# Designing a nanobody against a DUF1127 protein

The target was a DUF1127 domain-containing protein from Paracoccaceae, possibly one domain of a longer chain.

Target sequence: MAFAHDVQYLEHSLADRLHLLRAAFVEWNARRAVFRQVTDELSVLSDRDLADLGFSRLDIPRVAREAAAAV

Its site was mostly helical, with hydrophobic residues such as Val34, Val38, Leu42, Leu53 and Val63 alongside the acidic Glu41, Asp49 and Asp52. The binder was a 123-residue nanobody, numbered sequentially rather than by an antibody scheme.

Starting nanobody: QVKLEESGGGSVQAGGSLRLSCAASGHISIVYSMGWFRQVPGKEREGVARIAPIIGRTWYADSVRDRFTISQDNAKNTVYLQMNSLKLEDTAIYYCTLSKGLLIKRTGPSDVWGQGTQVTVSS

Co-folded model of the target and the binder:
């Protein structure tokens, strides 16, 4: 019976670790998707449209990183 | 499938204030912009104010800058336009719009439009 109790404890610990890894992957994938989507949407804008937003085409990677980090 | 519910229009004397609201429902991408265009009968639509939450940017037409403020609630599904110091030339139909991209001054064919809200400013 002591062995079965130890196995249940290990199963809970492994489940907790797998949950953390799954949550980290989901979060990473969501941020990556936002980075790509913001980059794509800003890249199709004209230089004038970008200036209306308050930045230049050179700023696109920074703006996309900031948007992804806020997710 | 996105639907926009507008409210808050009406009549007010010059110098007064109104607050428009626009609640979006349905499936909304995380990259979008929302805001208002307005139209005076016989004239072209003009952009009034927009917010693009994912990039943290707002934009205002020069004619309303410092008088109008666009904001969104914490749930990010409702935007508000606070209109202060209203003038006769602000009289128009105000349309809430939602764009899937980040265009601010122009409309696209896939934009979602509200029904329009009359704002009338009298002297």
């Amino acid at each position: 019976m002591a062995f079965a109790h130890d196995v249940q404890y290990l199963e809970h610990s492994l489940a907790d670790r797998l949950h953390l890894l799954r949550a980290a992957f989901v979060e990473w994938n969501a941020r990556r998707a936002v980075f790509r989507q913001v980059t794509d949407e800003l890249s199709v804008l004209s230089d004038r449209d970008l200036a209306d937003l308050g930045f230049s085409r050179l700023d696109i990677p920074r703006v996309a990183r900031e948007a992804a980090a806020a997710v | 499938q996105v639907k926009l519910e507008e409210s808050g229009g009406g009549s007010v004397q010059a110098g007064g204030s109104l607050r428009l609201s626009c609640a979006a429902s349905g499936h909304i991408s995380i990259v979008y912009s929302m805001g208002w265009f307005r139209q005076v009968p016989g004239k072209e639509r003009e952009g009034v104010a927009r917010i693009a939450p994912i990039i943290g940017r707002t934009w205002y037409a020069d004619s309303v800058r410092d008088r109008f403020t666009i904001s969104q609630d914490n749930a990010k599904n409702t935007v508000y336009l606070q209109m202060n110091s209203l003038k006769l030339e602000d009289t128009a139909i105000y349309y809430c719009t939602l764009s899937k991209g980040l265009l601010i001054k122009r409309t696209g064919p896939s934009d979602v439009w509200g029904q329009g809200t009359q704002v009338t400013v009298s002297s």

Each variant carried binder swaps and was compared with the working design, the best so far. All structures and outcomes were computed predictions of the interface, not measurements.

## 1. V31W, I55V, I104A

The binder bearing V31W, I55V and I104A was predicted to underperform the starting design badly. Its Val31 (CDR1) had packed against target Gln37 and Glu41, while Ile55 (CDR2) and Ile104 (CDR3) shared target Leu53. With one side chain enlarged and two trimmed, no reliable pose emerged, and the cause could not be isolated.

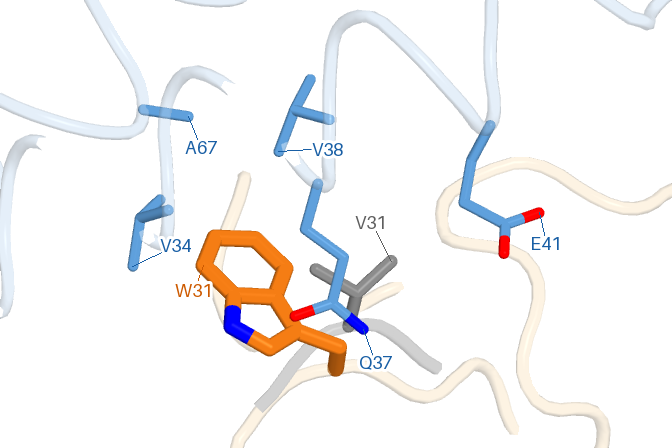
V31W overlaid on the earlier pose near target Gln37 and Glu41, with the old side chain gray, the new orange and target residues blue. In every panel, a dashed line is a polar contact in that particular model; the text counts only contacts that most of the models share.

## 2. I54A, G101A, I104P, R106D

The I54A, G101A, I104P, R106D variant was a worse predicted binder than the working design. Its placement was uncertain. Binder Ile54 (CDR2) had covered target Val34, Val38 and Ala67, and Arg106 (CDR3) had formed a salt bridge with target Asp49. Lost bulk and reversed charge were both plausible costs.

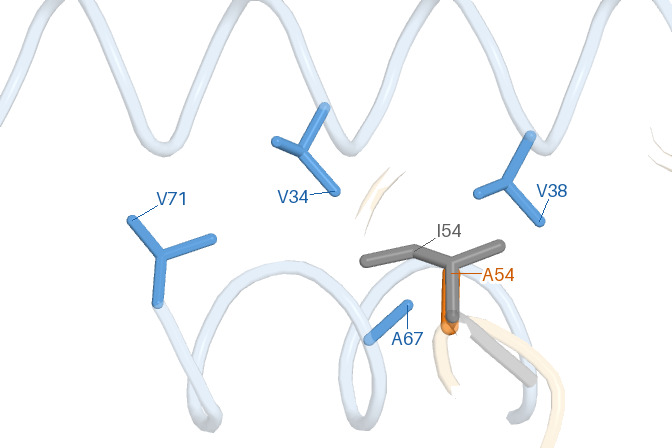
I54A with target Val34, Val38 and Ala67.

## 3. I55V

For I55V alone, the predicted call was essentially no effect. The shorter binder side chain kept target Val63 and traded Leu53 for Phe55, suggesting that either branched hydrophobic residue suited this patch. The swap was not kept.

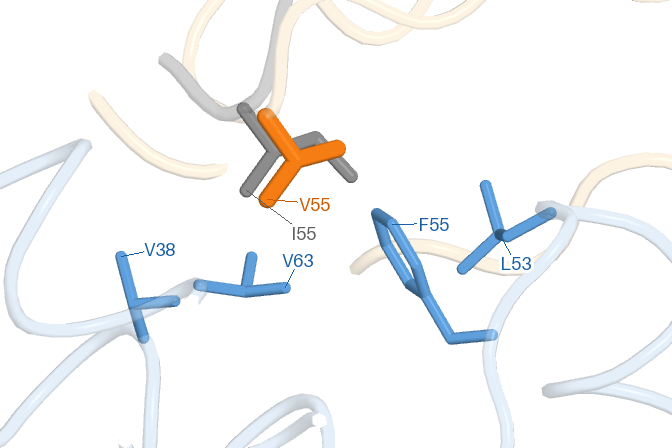
I55V with target Leu53, Phe55 and Val63.

## 4. V31P

The V31P change was expected to hurt binding. Valine's packing against target Gln37 and Glu41 gave way to an unresolved pose. Proline restricts the backbone and may have distorted CDR1.

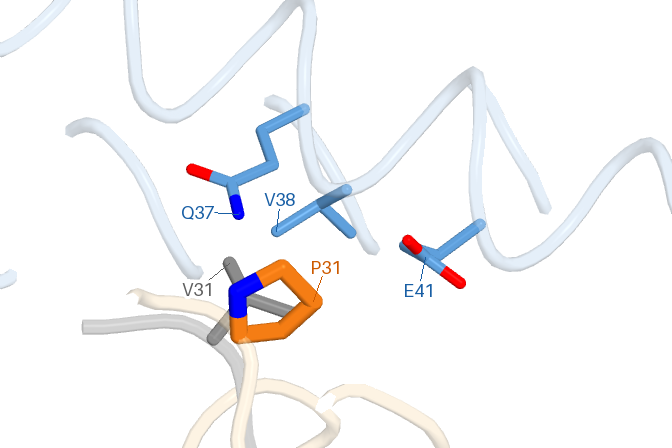
V31P overlaid on the earlier pose near target Gln37, Val38 and Glu41.

## 5. R57P

After R57P, modelled binding moved sharply downward. Binder Arg57 (CDR2) had hydrogen-bonded to the backbone of target Leu53, despite lying near the like-charged target Arg62. Proline cannot donate a hydrogen bond, which may explain why no dependable complex appeared.

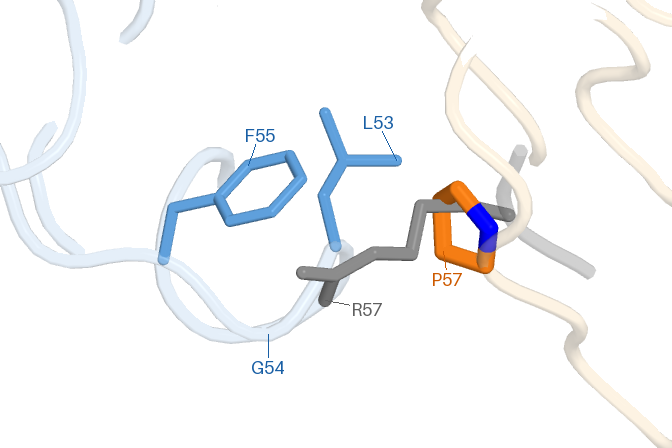
R57P with target Leu53, Gly54 and Phe55.

## 6. I54W

The binder bearing I54W was predicted to fall far short of the working design. It could not be placed with confidence. Tryptophan was probably too large for the space isoleucine had filled among target Val34, Val38 and Ala67.

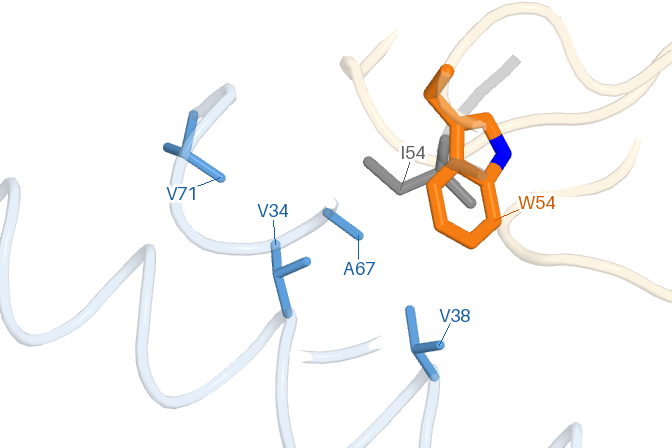
I54W with target Val34, Val38 and Ala67.

## 7. I55S

The I55S variant was a much worse predicted binder, without a settled pose. Isoleucine had rested on target Leu53 and Val63. Since valine had been tolerated, serine was probably too small or too polar for that surface.

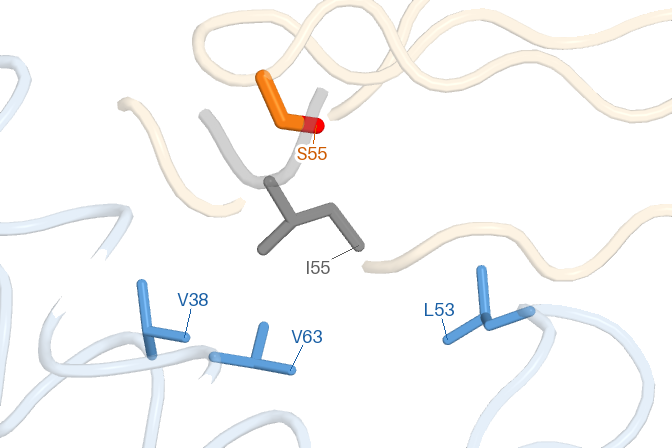
I55S overlaid on the earlier pose near target Leu53 and Val63.

## 8. R57H, G101A, L102W, K105D

For R57H, G101A, L102W and K105D together, the predicted call was greatly reduced binding. In CDR3, Leu102 had packed against target Glu41 and Leu42, and Lys105 had paired with target Asp52. Aspartate could repel that former partner, but four swaps and an unreliable structure left the cause open.

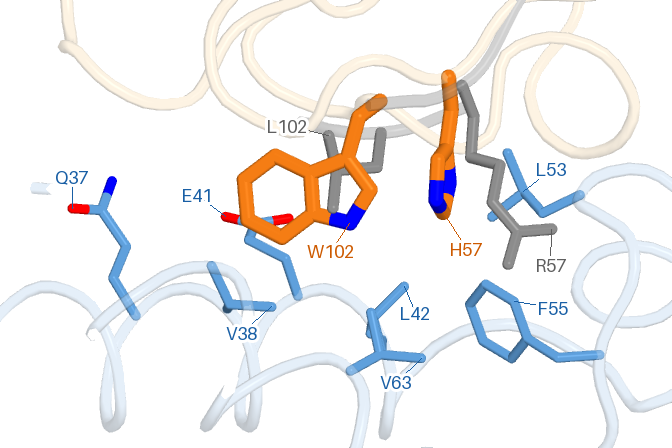
L102W and R57H overlaid on the earlier pose near target Glu41, Leu42 and Leu53.

## 9. I30R, I55V, L102A, L103G

The combined I30R, I55V, L102A and L103G change was expected to hurt binding. Binder Ile30 and Leu103 had only grazed the target, and I55V alone had been neutral. Lost packing at position 102 was therefore one candidate, though no trustworthy pose was available to check.

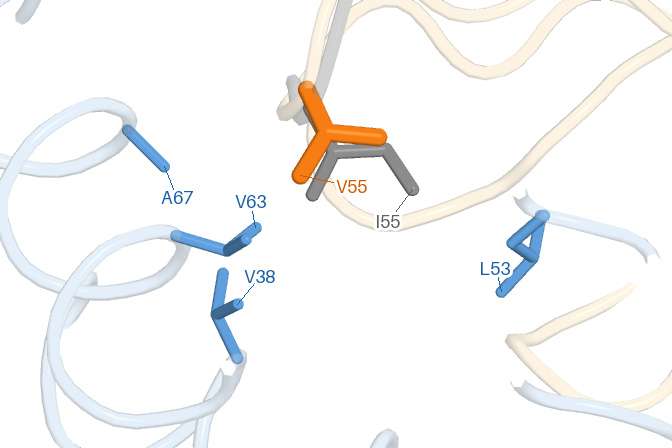
I55V overlaid on the earlier pose near target Leu53 and Val63.

## 10. K100N

After K100N, modelled binding moved upward. The CDR3 lysine had just brushed target Glu41, whereas the asparagine made a backbone hydrogen bond with target Gln37.

The pose also shifted. Binder Ile30, Val31 and Arg57 gained packing on target Val71, Val34 and Leu53, respectively. Binder Ser29 lost its hydrogen bond to target Gln37, and binder Ile54 left target Val34 and Val38. The gain may have come from this reseating as a whole. This variant became the working design.

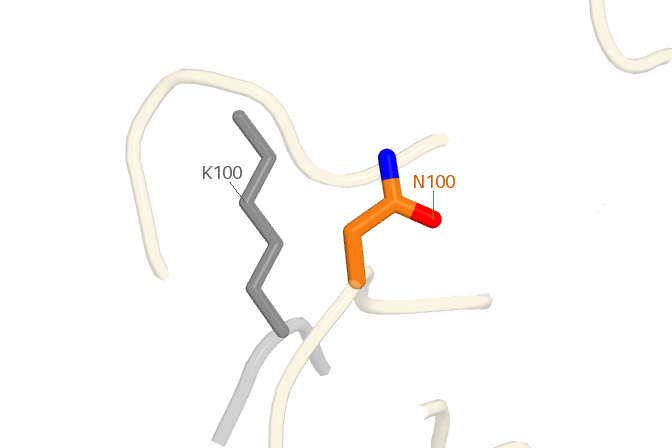
K100N, with no target residue close enough to be drawn.

## 11. I55N

The binder bearing I55N was predicted to underperform the new working design by a wide margin. Isoleucine had still packed on target Val63, while asparagine gave no credible pose. As with serine, a polar group seemed ill suited to this hydrophobic patch.

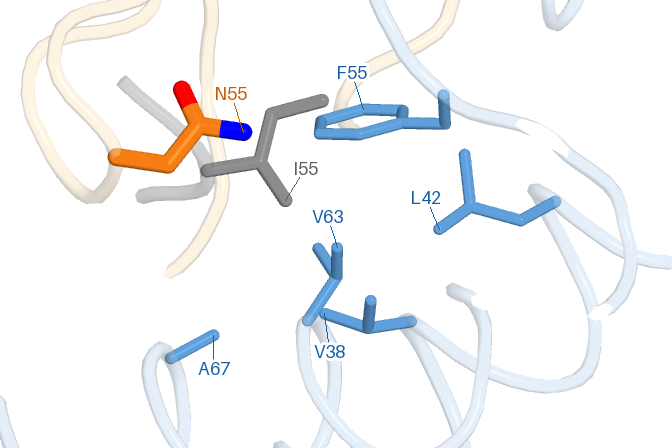
I55N with target Leu42, Phe55 and Val63.

## 12. K105P

The K105P variant was about as good a predicted binder as the working design, and was not kept. Lysine's salt bridge, by then with target Asp49, disappeared, as did the hydrogen bond from binder Asn100. Binder Arg106 gained a bridge to target Asp52, though near the like-charged target Arg48, and binder Arg57 bonded to the backbone of target Gly54. These gains may have offset the losses.

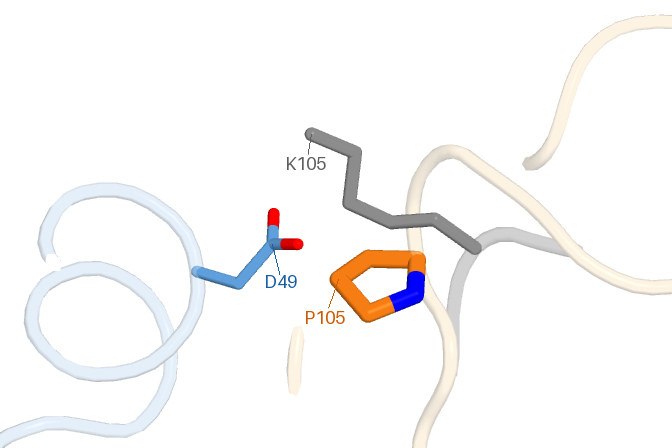
K105P with target Asp49.

## 13. V31S, R57L, T58N

For V31S, R57L and T58N, the predicted call was a steep loss of binding, with the pose undetermined. Binder Val31 had packed on target Val34 and Gln37, and binder Arg57 on target Leu53 and Phe55. Serine offers less hydrophobic surface and leucine's side chain cannot hydrogen-bond, so either could have contributed.

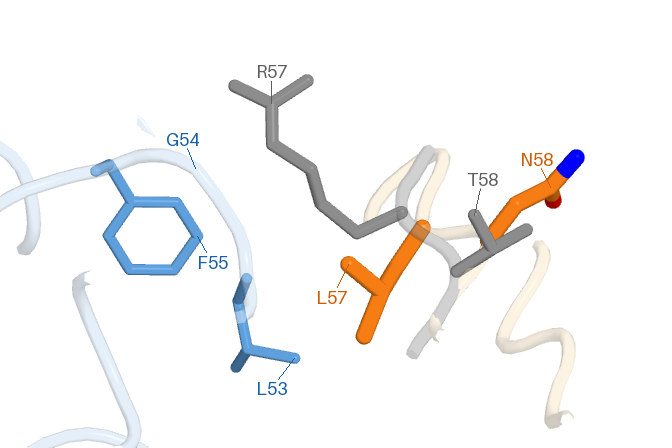
R57L and T58N with target Leu53, Gly54 and Phe55.

## 14. G56D, L102F, L103Y

The combined G56D, L102F and L103Y change was expected to help binding. Binder Phe102 kept leucine's packing on target Val38, Glu41 and Leu42, though not its backbone hydrogen bond to Glu41. Binder Tyr103 reached target Leu45, where leucine had made no lasting contact, while position 56 still made none.

Elsewhere, binder Lys105 regained target Asp52, but some CDR1 packing and a bridge from binder Asp62 to target Arg48 were lost. Broader aromatic coverage plausibly helped, although no swap was tested alone. All three entered the working design.

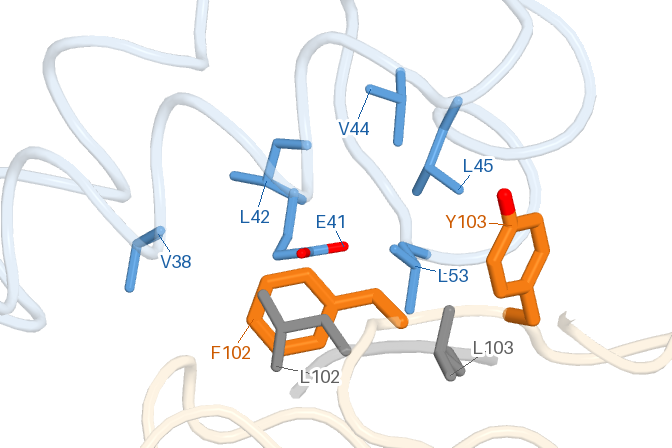
L102F and L103Y with target Val38, Glu41, Leu42 and Leu45.

## 15. S99G, G101E, I104P, K105S

After S99G, G101E, I104P and K105S, modelled binding moved upward. Binder Pro104 kept isoleucine's contacts with target Asp52 and Leu53 and added Asp49, while binder Val31 gained target Val34 and Val38. Position 99 had no steady contact before or after.

The charges did not explain the result: binder Ser105 gave up a salt bridge, and binder Glu101 sat near target Glu41. A better loop shape may have outweighed both, but I104P had also appeared in unsuccessful variant 2, so proline alone could not be credited. All four swaps joined the working design.

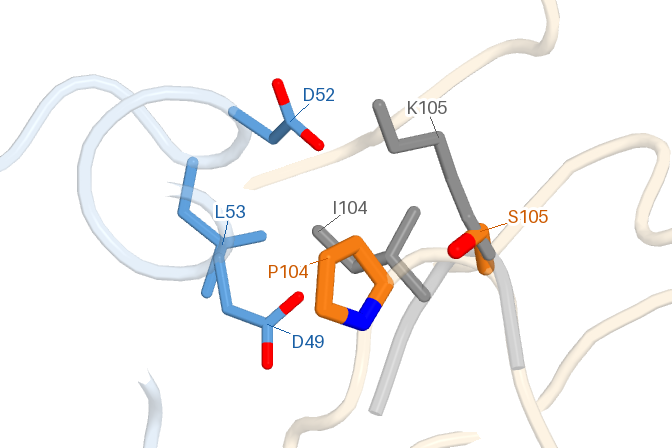
I104P and K105S with target Asp49, Asp52 and Leu53.

## 16. F102Y

The binder bearing F102Y was predicted to perform far below the working design. Phenylalanine had packed on target Val38, Glu41 and Leu42, yet one added hydroxyl left no convincing pose. That group may have been crowded or buried without a partner.

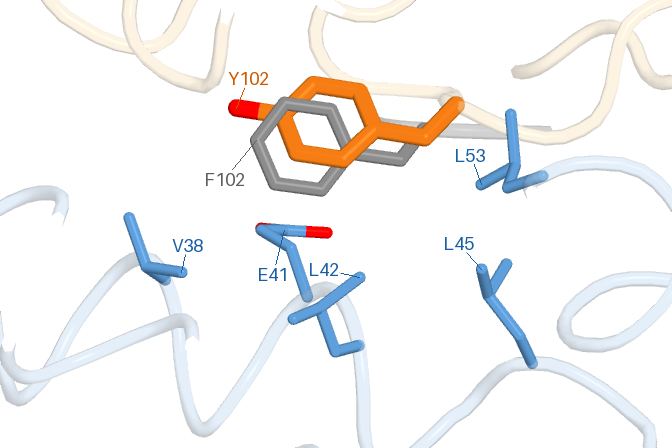
F102Y overlaid on the earlier pose near target Val38, Glu41 and Leu42.

## 17. I55P, R57D, W59Y, P104E

The I55P, R57D, W59Y, P104E variant was a far worse predicted binder, with no clear placement. All four original residues had touched the target, including binder Trp59 at target Asp52. Glutamate at 104 risked repelling target Asp49 and Asp52, but the two CDR2 contacts with target Phe55 were also at stake.

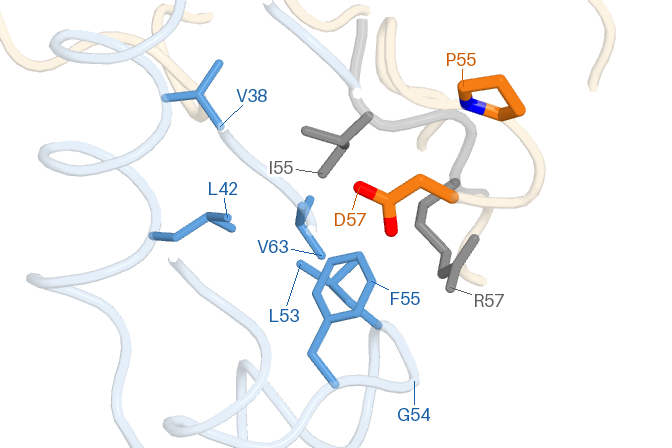
I55P and R57D overlaid on the earlier pose near target Leu53, Phe55 and Val63.

## What the target wanted

Variant 15 was the best overall, with far better predicted binding than the start and a confidently modelled interface. It carried G56D, S99G, K100N, G101E, L102F, L103Y, I104P and K105S.

Final nanobody: QVKLEESGGGSVQAGGSLRLSCAASGHISIVYSMGWFRQVPGKEREGVARIAPIIDRTWYADSVRDRFTISQDNAKNTVYLQMNSLKLEDTAIYYCTLGNEFYPSRTGPSDVWGQGTQVTVSS

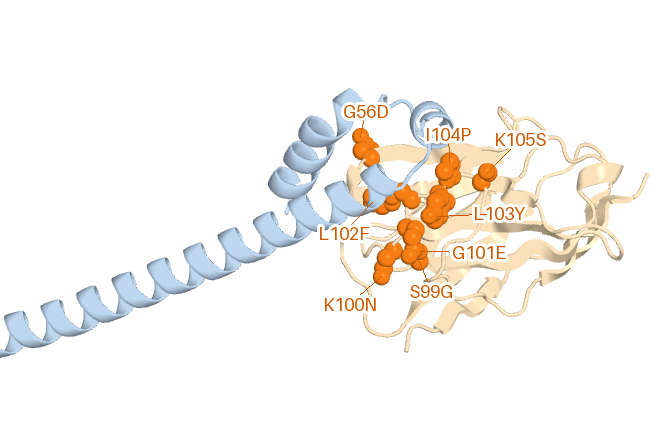
The final complex, with the target pale blue, the binder pale orange and side chains changed from the start as orange spheres.

The predictions favored compact hydrophobic side chains in CDR1 and CDR2: Val31 against target Val34, Gln37 and Val38; Ile54 against target Val34 and Ala67; and Ile55 against target Phe55 and Val63, with valine tolerated early on. Binder Arg57 supplied both packing and a hydrogen bond to the target's Leu53 backbone.

In CDR3, they favored asparagine at 100, followed by a run of ring-shaped side chains introduced within larger sets of swaps: Phe102 on target Val38, Glu41 and Leu42, Tyr103 on target Leu45, and Pro104 on target Asp49, Asp52 and Leu53. Binder Arg106 kept a salt bridge to target Asp49, whereas lysine at 105 appeared dispensable.

The clearest things to avoid, each predicted to weaken binding on its own, were proline at binder positions 31 or 57, tryptophan at 54, serine or asparagine at 55, and tyrosine at 102.